# A nanobody against CutA, step by step

Let us begin with a tyrosine. It sits between a proline and an arginine in a loop of our target, the divalent-cation tolerance protein CutA from a Saprospiraceae bacterium. Helices lie to one side of that loop and strands to the other.

Here is the target: MIESRKILILYCPVPDEEIALQLGSKLVHLRLAACTQYWPVTSQFFWEGQAQKEGEYILWVKTFVELGMRAQNFLTENHPYRTACILTLHASVNEAYYSWMKTELGE

And here is the starting binder, a 115-residue nanobody: QVQLQESGGGLVQPGGSLRLSCAASGSLSEYYQLGWYRQPPGKQREWVATILHGDLTFYADSVKGRFAISRDNAKNTVYLQMNDLKPEDTAVYYCNALEQPIRSWGQGTQVTVSS

Computed backbone of the complex, before any changes:
């Protein structure tokens, strides 16, 4: 059932590849995420009244709802931004991937 | 924007040690990410070490176990302790601070490891 295969995704911009790699690796080794992925992005925003265009990375965290608060707290406590963004997205995955995640995280 | 100035570089023999310092013009407690990078001769700048606000530290594989990053917020200074230095550690070393969204870089200090 699609609804019974629910997972949580954290979408978290970080300033560079090294941070995405290191925080993502920590989440996996702490068993707070089954998989983390990252990719480069360009962000556009205003900061102190001036338009900015900056390179960043998105850290993508696949985990379970039960682990979501712990994973979010880890990212918040270790994020290199004073004001960090951690988007929480709810998703359903295919059965084989869901079963693999349960095996790795014991959920 | 913080101004950063490195010091402590020099010529050292293989196996030796150096401690780099990076003095900041502003309070280091305002920066959630501080780090060291290096540029070896004829190569691109590469990451060396990072220290986060919560004192979590990360190191490039090539320096893990030999280098240690630290900070002293009272002195507004970031340090890189470099032990068991090797010729491949020869580079200009830069400290870096992230003031969201802008990165500040120092001017660099030369480290040369040669027999």
């Amino acid at each position: 059932m699609i609804e019974s295969r629910k997972i949580l995704i954290l979408y978290c911009p970080v300033p560079d590849e090294e941070i995405a790699l290191q925080l993502g690796s920590k989440l996996v080794h702490l068993r707070l995420a089954a998989c983390t992925q990252y990719w480069p992005v360009t962000s556009q925003f205003f900061w102190e009244g001036q338009a900015q265009k900056e390179g960043e990375y998105i850290l993508w965290v696949k985990t379970f709802v039960e682990l979501g608060m712990r994973a979010q707290n880890f990212l918040t406590e270790n994020h290199p931004y004073r004001t960090a963004c951690i988007l929480t997205l709810h998703a359903s995955v295919n059965e084989a991937y869901y079963s693999w995640m349960k095996t790795e995280l014991g959920e | 924007q913080v101004q950063l100035q490195e010091s402590g570089g020099g010529l050292v023999q293989p196996g030796g040690s150096l401690r780099l310092s990076c003095a900041a013009s502003g309070s280091l407690s305002e920066y959630y990410q501080l780090g060291w990078y290096r540029q070896p001769p004829g190569k691109q700048r590469e990451w060396v070490a990072t220290i986060l606000h919560g004192d979590l530290t990360f190191y490039a594989d090539s320096v893990k176990g030999r280098f240690a990053i630290s900070r002293d917020n009272a002195k507004n200074t970031v340090y890189l302790q470099m032990n068991d230095l090797k010729p491949e550690d020869t580079a200009v070393y830069y400290c870096n601070a992230l003031e969201q969204p802008i990165r500040s870089w120092g001017q660099g200090t030369q480290v040369t490891v040669s027999s």

Numbering runs sequentially along each chain, with no antibody scheme, which makes our tyrosine the target's Y81. Every structure was computed, and every effect comes from rating a predicted interface, with nothing measured. At each step, a script made mutations in the binder's best sequence so far, which I will call the parent sequence.

## Step 1: Y32N

In CDR1, the binder's Y32 lay against target P80, Y81 and R82. With asparagine there, predicted binding strength seemed far lower than for the parent sequence. The complex could no longer be modelled with confidence, perhaps because a small amide cannot cover that loop as a ring does.

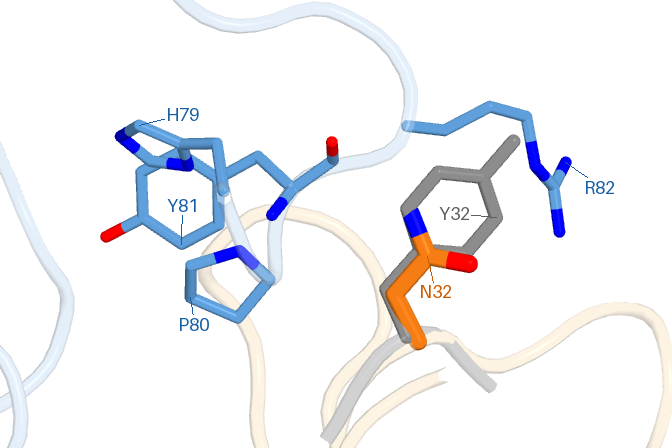
Y32N beside target P80, Y81 and R82, with the old side chain gray, the new one orange and target residues blue. Dashes in these pictures mark polar contacts in a single prediction; the description keeps to bonds found in a majority of the models.

## Step 2: Q33N+F58A

The binder's Q33, in CDR1, hydrogen-bonded to target D16 and touched I19 and P80, while F58, in CDR2, rested on helical Q22, L23 and K26. What shortening both did to predicted binding was reduce it sharply. No reliable arrangement emerged, and either mutation could have been responsible.

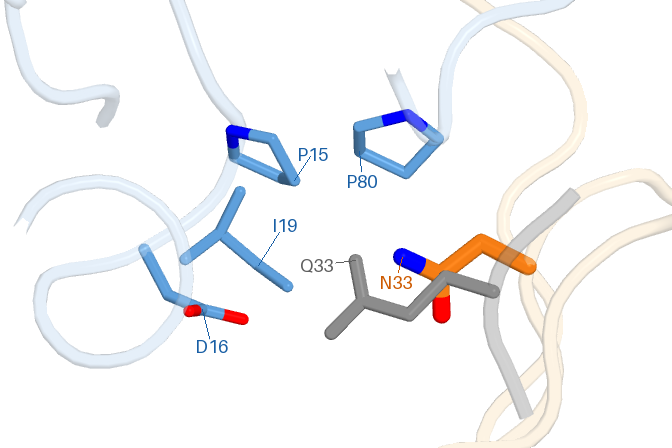
Q33N near target D16, I19 and P80.

## Step 3: F58W

Next, F58 alone became tryptophan, putting a larger ring where phenylalanine had met target Q22, L23 and K26. Predicted binding deteriorated badly. The binder's placement became uncertain, so I suspect the indole was too bulky for this stretch of helix.

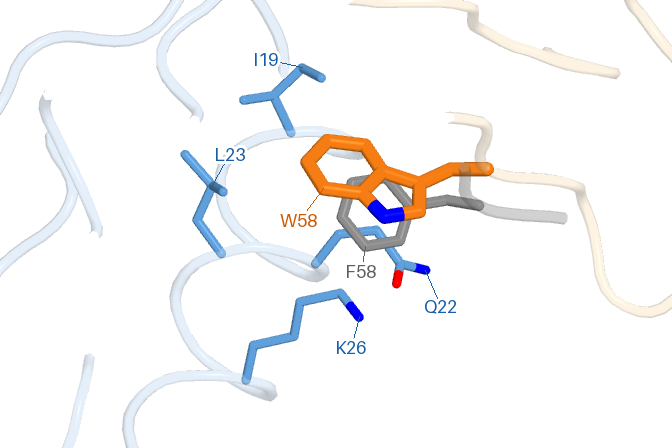
F58W near target Q22, L23 and K26.

## Step 4: Y32A

Alanine then replaced the tyrosine that covered target P80, Y81 and R82. This left the binder's modelled hold looser than that of the parent sequence. A32 made no lasting contact. The binder's Y31 reached R82 and its H53 bonded to the backbone of H79, but L52, F58 and L98 lost contact with target N78, L23 and Y81, respectively. The ring had apparently helped seat the whole binder.

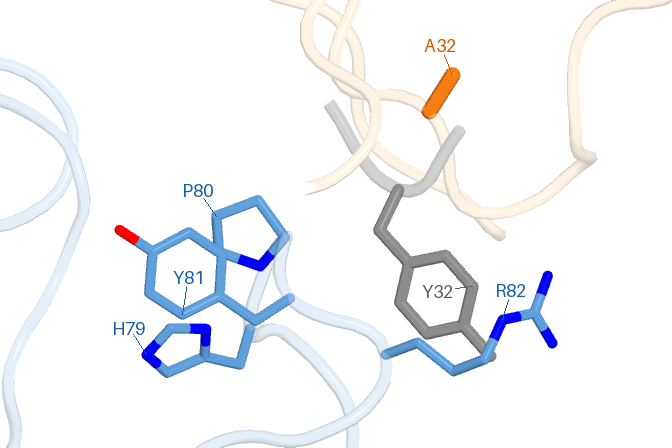
Y32A beside target P80, Y81 and R82.

## Step 5: L52W

We turn to CDR2, where L52 touched target N78. With tryptophan in its place, computed binding deteriorated steeply. There was no trustworthy complex to inspect, though crowding against the helix is a plausible explanation.

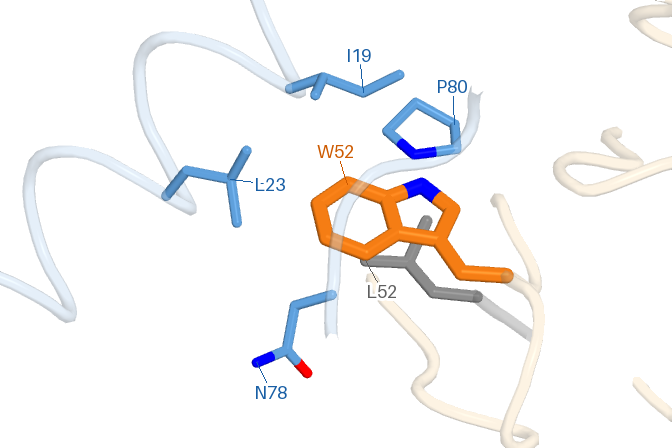
L52W near target I19, L23, N78 and P80.

## Step 6: T50Y

Also in CDR2, T50 only grazed target I19. Predicted binding strength for the tyrosine variant seemed lower than for the parent sequence. Its position on the target was unresolved; a light contact may not have meant room for a ring.

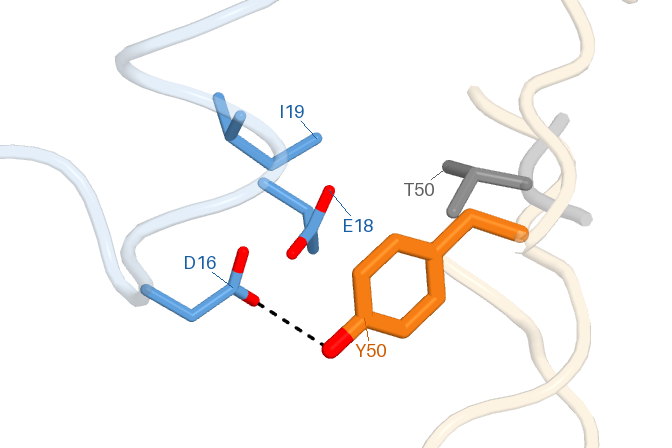
T50Y near target D16, E18 and I19.

## Step 7: Q33L+Q100F

Recall that Q33 bonded to target D16 and touched I19 and P80. In CDR3, Q100 lay on Y81 and hydrogen-bonded to the backbones of target R82 and T83, while its own backbone bonded to target W47. What the two mutations did to predicted binding was improve it, and this variant became the parent sequence.

L33 kept I19 and P80 but gave up the bond to D16. F100 traded its hydrogen bonds for packing against target F45, E54, E56 and Y81, and the binder's P101 gained E54. Burying nonpolar surface probably outweighed the lost bonds, although we cannot divide the credit between the mutations.

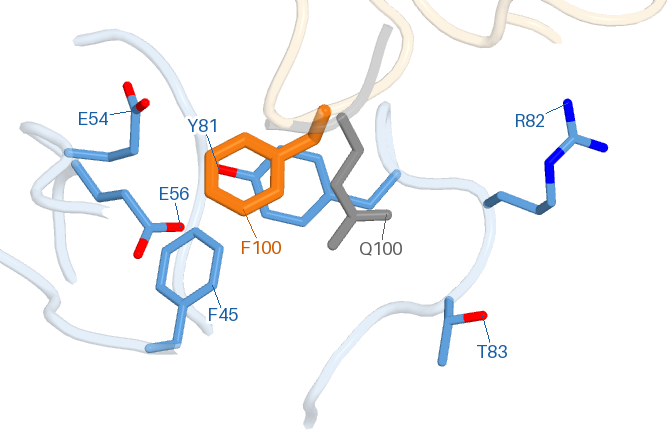
Q100F among target F45, E54, E56 and Y81.

## Step 8: G54S

The binder's G54, in CDR2, had no consistent contact with the target. After the change to serine, predicted binding improved greatly, and this mutation too was carried forward. S54 both nestled against target N78 and hydrogen-bonded to it. A small hydroxyl suits an asparagine's amide, and replacing glycine may also have steadied the loop.

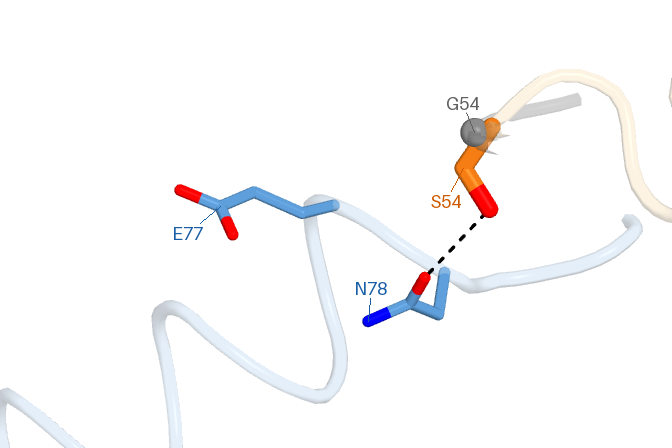
G54S beside target E77 and N78.

## Step 9: F58S

Serine was also tried at F58, the ring on target Q22, L23 and K26. It left the modelled hold looser than that of the new parent sequence. S58 touched and hydrogen-bonded to Q22 but reached neither L23 nor K26, and the binder's framework Y37 lost its bond to target E18. The new bond apparently could not replace the ring's broad coverage.

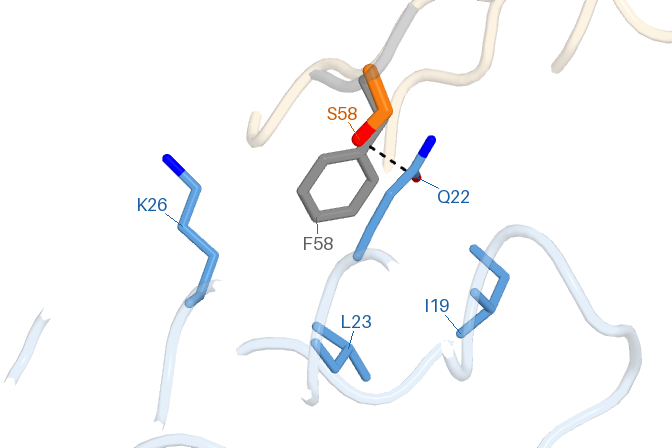
F58S near target Q22, L23 and K26.

## Step 10: Y32I+F100Y

Here both of the binder's rings on target Y81 changed: Y32, which also touched P80 and R82, and F100, which also touched F45, E54 and E56. Computed binding deteriorated severely.

Y100 kept its packing and added a hydrogen bond to E56, whereas I32 had no stable partner. The binder's Y31 moved onto Y81 and R82, and H53 bonded to the backbone of target E77. Meanwhile, E30 lost its backbone bond to R82, and S54 and L56 stopped packing against N78. Earlier steps make me suspect position 32, but F100Y was never tested alone.

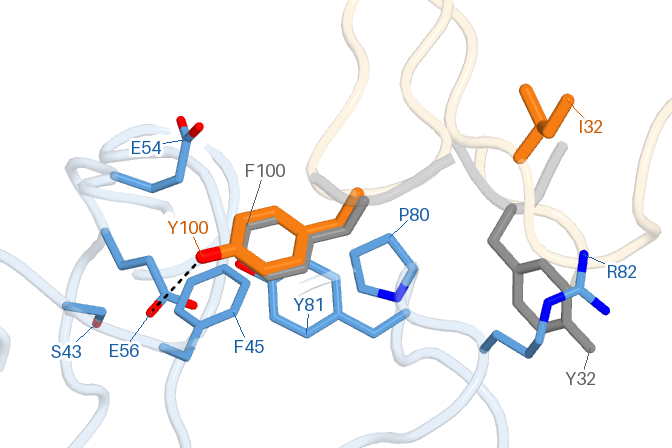
F100Y and Y32I with target F45, E54, E56, P80, Y81 and R82.

## Step 11: H53S

The binder's H53, in CDR2, had no regular partner on the target. Predicted binding strength with serine seemed lower than for the parent sequence. S53 merely brushed target H79, and the contacts do not explain the decline.

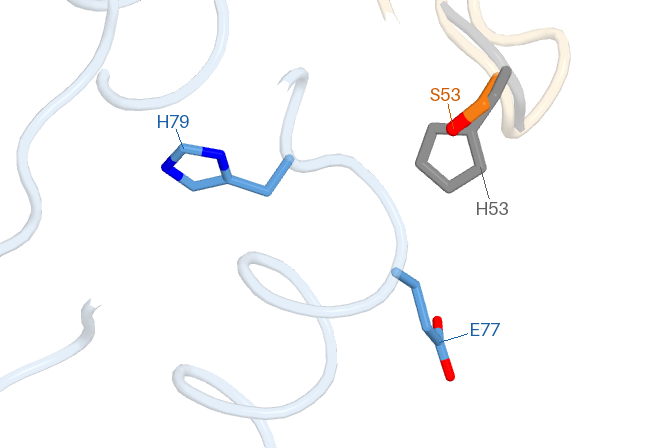
H53S near target E77 and H79.

## Step 12: L56H

Further along CDR2, L56 leaned on target N78. What histidine did to predicted binding was reduce it drastically. No dependable binding geometry remained. Possibly a rigid, polar ring fitted this helical surface less well than leucine.

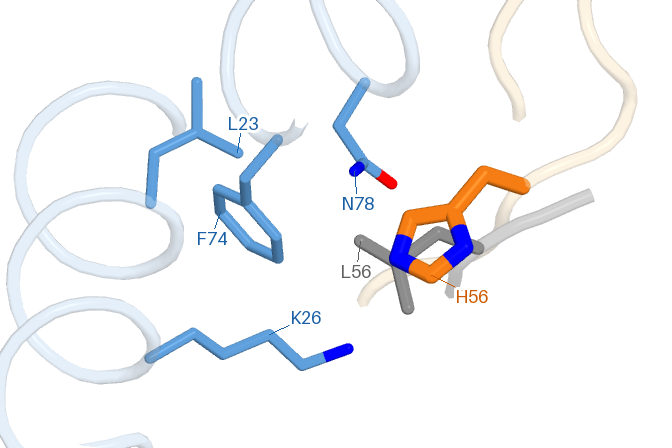
L56H near target L23, K26, F74 and N78.

## Step 13: L33I

The binder's L33, on target I19 and P80, was exchanged for its isomer. Predicted binding deteriorated greatly. I33 touched the same residues, while the binder's L56 gained K26, F58 gained I19 and L98 lost Y81. Those shifts hardly explain so large a drop, though branching nearer the backbone may have altered how the binder sat.

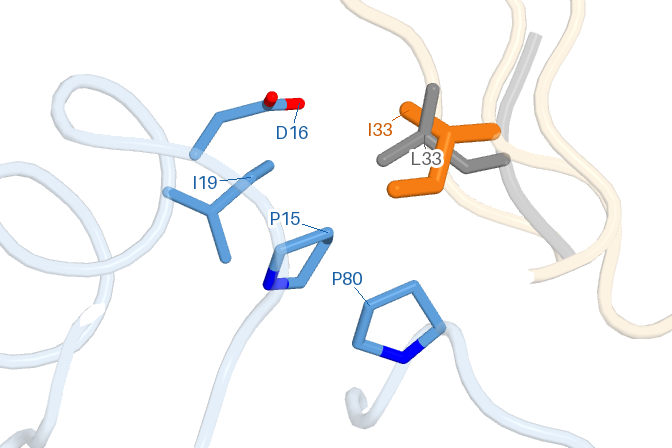
L33I beside target I19 and P80.

## Step 14: Y32Q+F58S

Polar residues replaced both Y32, on target P80, Y81 and R82, and F58, on Q22, L23 and K26. That left the modelled hold much looser. Q32 found no steady partner, S58 touched only Q22, and the binder's L56 and L98 lost target N78 and Y81, respectively. F58S alone had cost less, which suggests that Y32Q added to the damage.

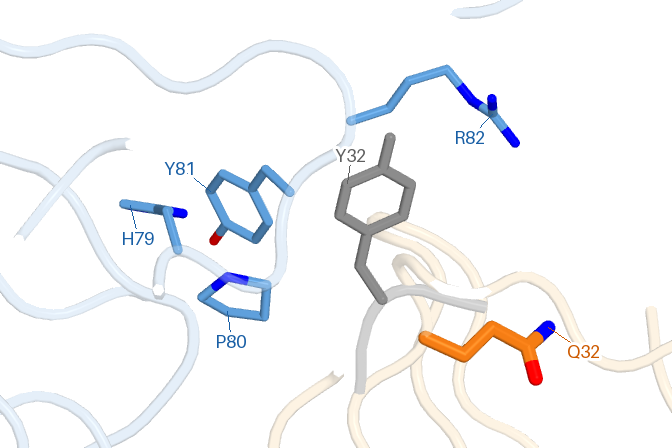
Y32Q beside target P80, Y81 and R82.

## Step 15: E99Y

In CDR3, E99 formed a salt bridge with target R82. With tyrosine there, computed binding persisted essentially unchanged, and the parent sequence stayed. Y99 lay against target W47 and R82, while the binder's E30 lost its backbone bond to R82. The new packing may have roughly offset the lost polar contacts.

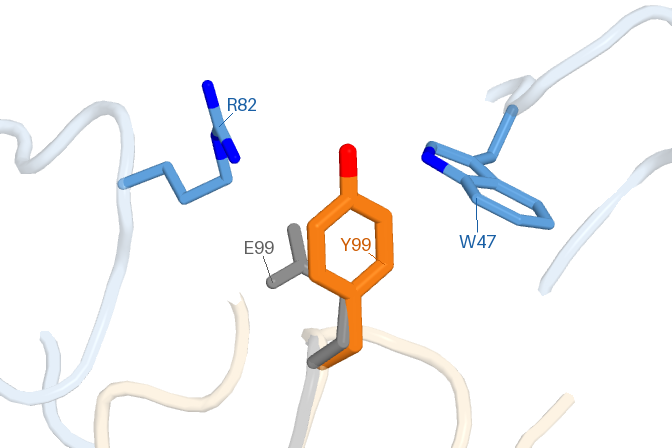
E99Y near target W47 and R82.

## Step 16: T50L+P101Y

T50 had only skimmed target I19, whereas P101, in CDR3, sat against the strands at target F45, W47, Q52 and E54. Predicted binding strength with both enlarged seemed far lower than for the parent sequence. The binder could not be placed reliably, and this step could not tell us which mutation mattered.

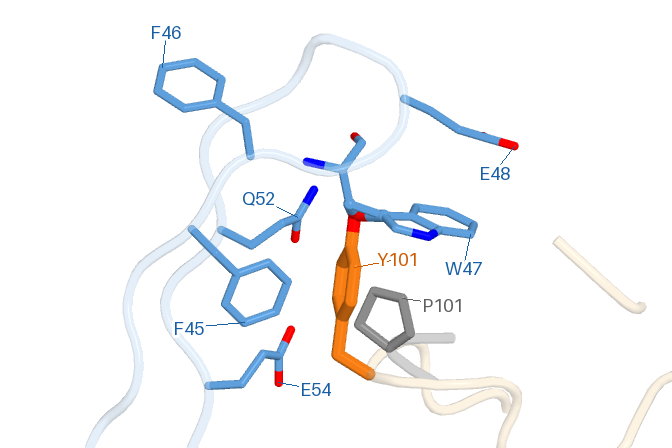
P101Y near target F45, W47, Q52 and E54.

## Step 17: L52F+E99Q

This pair altered L52, which touched target N78, and neutralized E99, the partner of R82. What it did to predicted binding was reduce it heavily. No convincing complex formed. Since E99Y had been tolerated and L52W had not, a ring at 52 is my likelier suspect, though neither mutation was isolated.

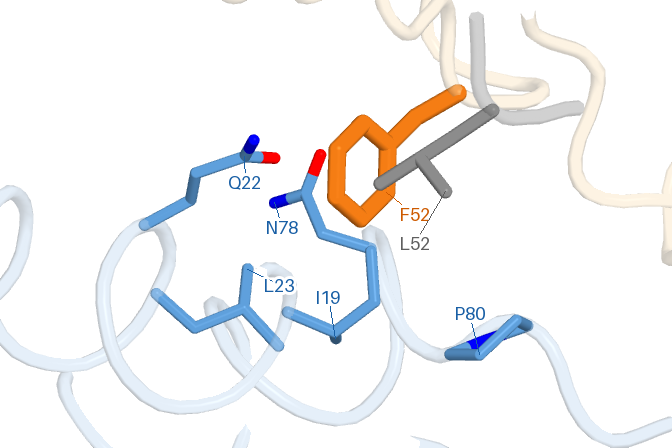
L52F near target I19, L23, N78 and P80.

## Step 18: P101Y

Tyrosine now replaced P101, the contact for target F45, W47, Q52 and E54, with nothing else changed. Predicted binding deteriorated sharply. Again the docking was uncertain, so this mutation was damaging even without T50L. Proline probably offered both a compact fit and a constrained CDR3 backbone.

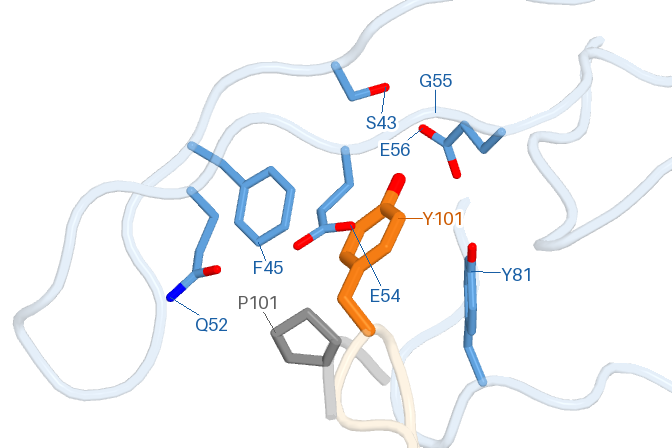
P101Y near target F45, Q52, E54 and Y81.

## Step 19: E30D

In CDR1, E30 met target R82 through a backbone hydrogen bond and a salt bridge. Aspartate left the modelled hold about as it was, and the parent sequence stayed. D30 retained only the backbone bond, suggesting that the salt bridge contributed little.

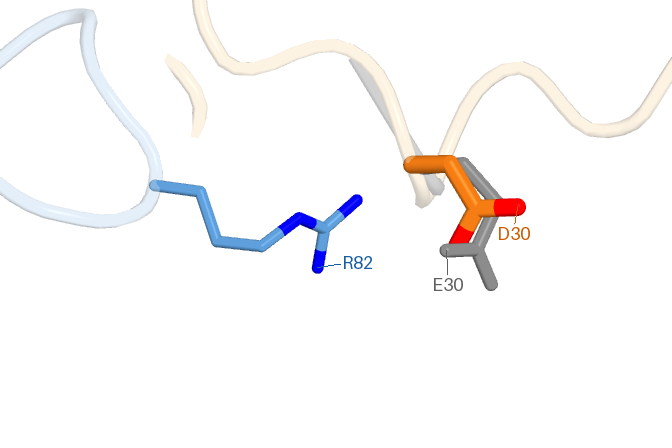
E30D beside target R82.

## What this target wants

The best design was the one from step 8, carrying Q33L+G54S+Q100F. Its interface was modelled with confidence, and it was predicted to bind far better than the starting nanobody.

Here is its sequence: QVQLQESGGGLVQPGGSLRLSCAASGSLSEYYLLGWYRQPPGKQREWVATILHSDLTFYADSVKGRFAISRDNAKNTVYLQMNDLKPEDTAVYYCNALEFPIRSWGQGTQVTVSS

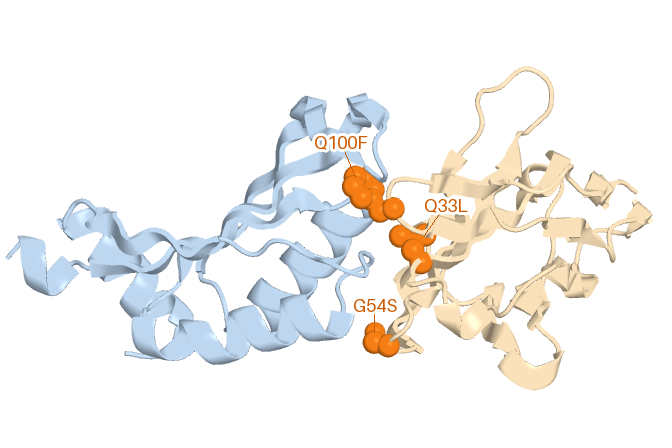
The final complex, with the target pale blue, the binder pale orange and side chains that differ from the start as orange spheres.

What should we take away? Around the target's loop, the predictions favored tyrosine at binder position 32, covering P80, Y81 and R82. They also favored the pairing of leucine at 33, against I19 and P80, with phenylalanine at 100, between Y81 and the strands. Next to that ring, they preferred a compact proline at 101.

Along the target's helices, they favored phenylalanine at binder position 58, over both a larger ring and a small polar residue. At target N78, they favored a hydrogen-bonding serine at 54, flanked by leucines at 52 and 56. The binder's salt bridges to R82, from 30 and 99, each looked replaceable. Its R103 salt bridge to D16, its L98 on P15 and Y81, and its framework Y37 and W47 at E18 were never mutated.

The predictions argued against removing the rings at 32 and 58, introducing rings at 50, 52, 56 or 101, putting isoleucine at 33, or shrinking H53 to serine. Overall, they favored closely fitted packing, with a small polar side chain placed to meet N78.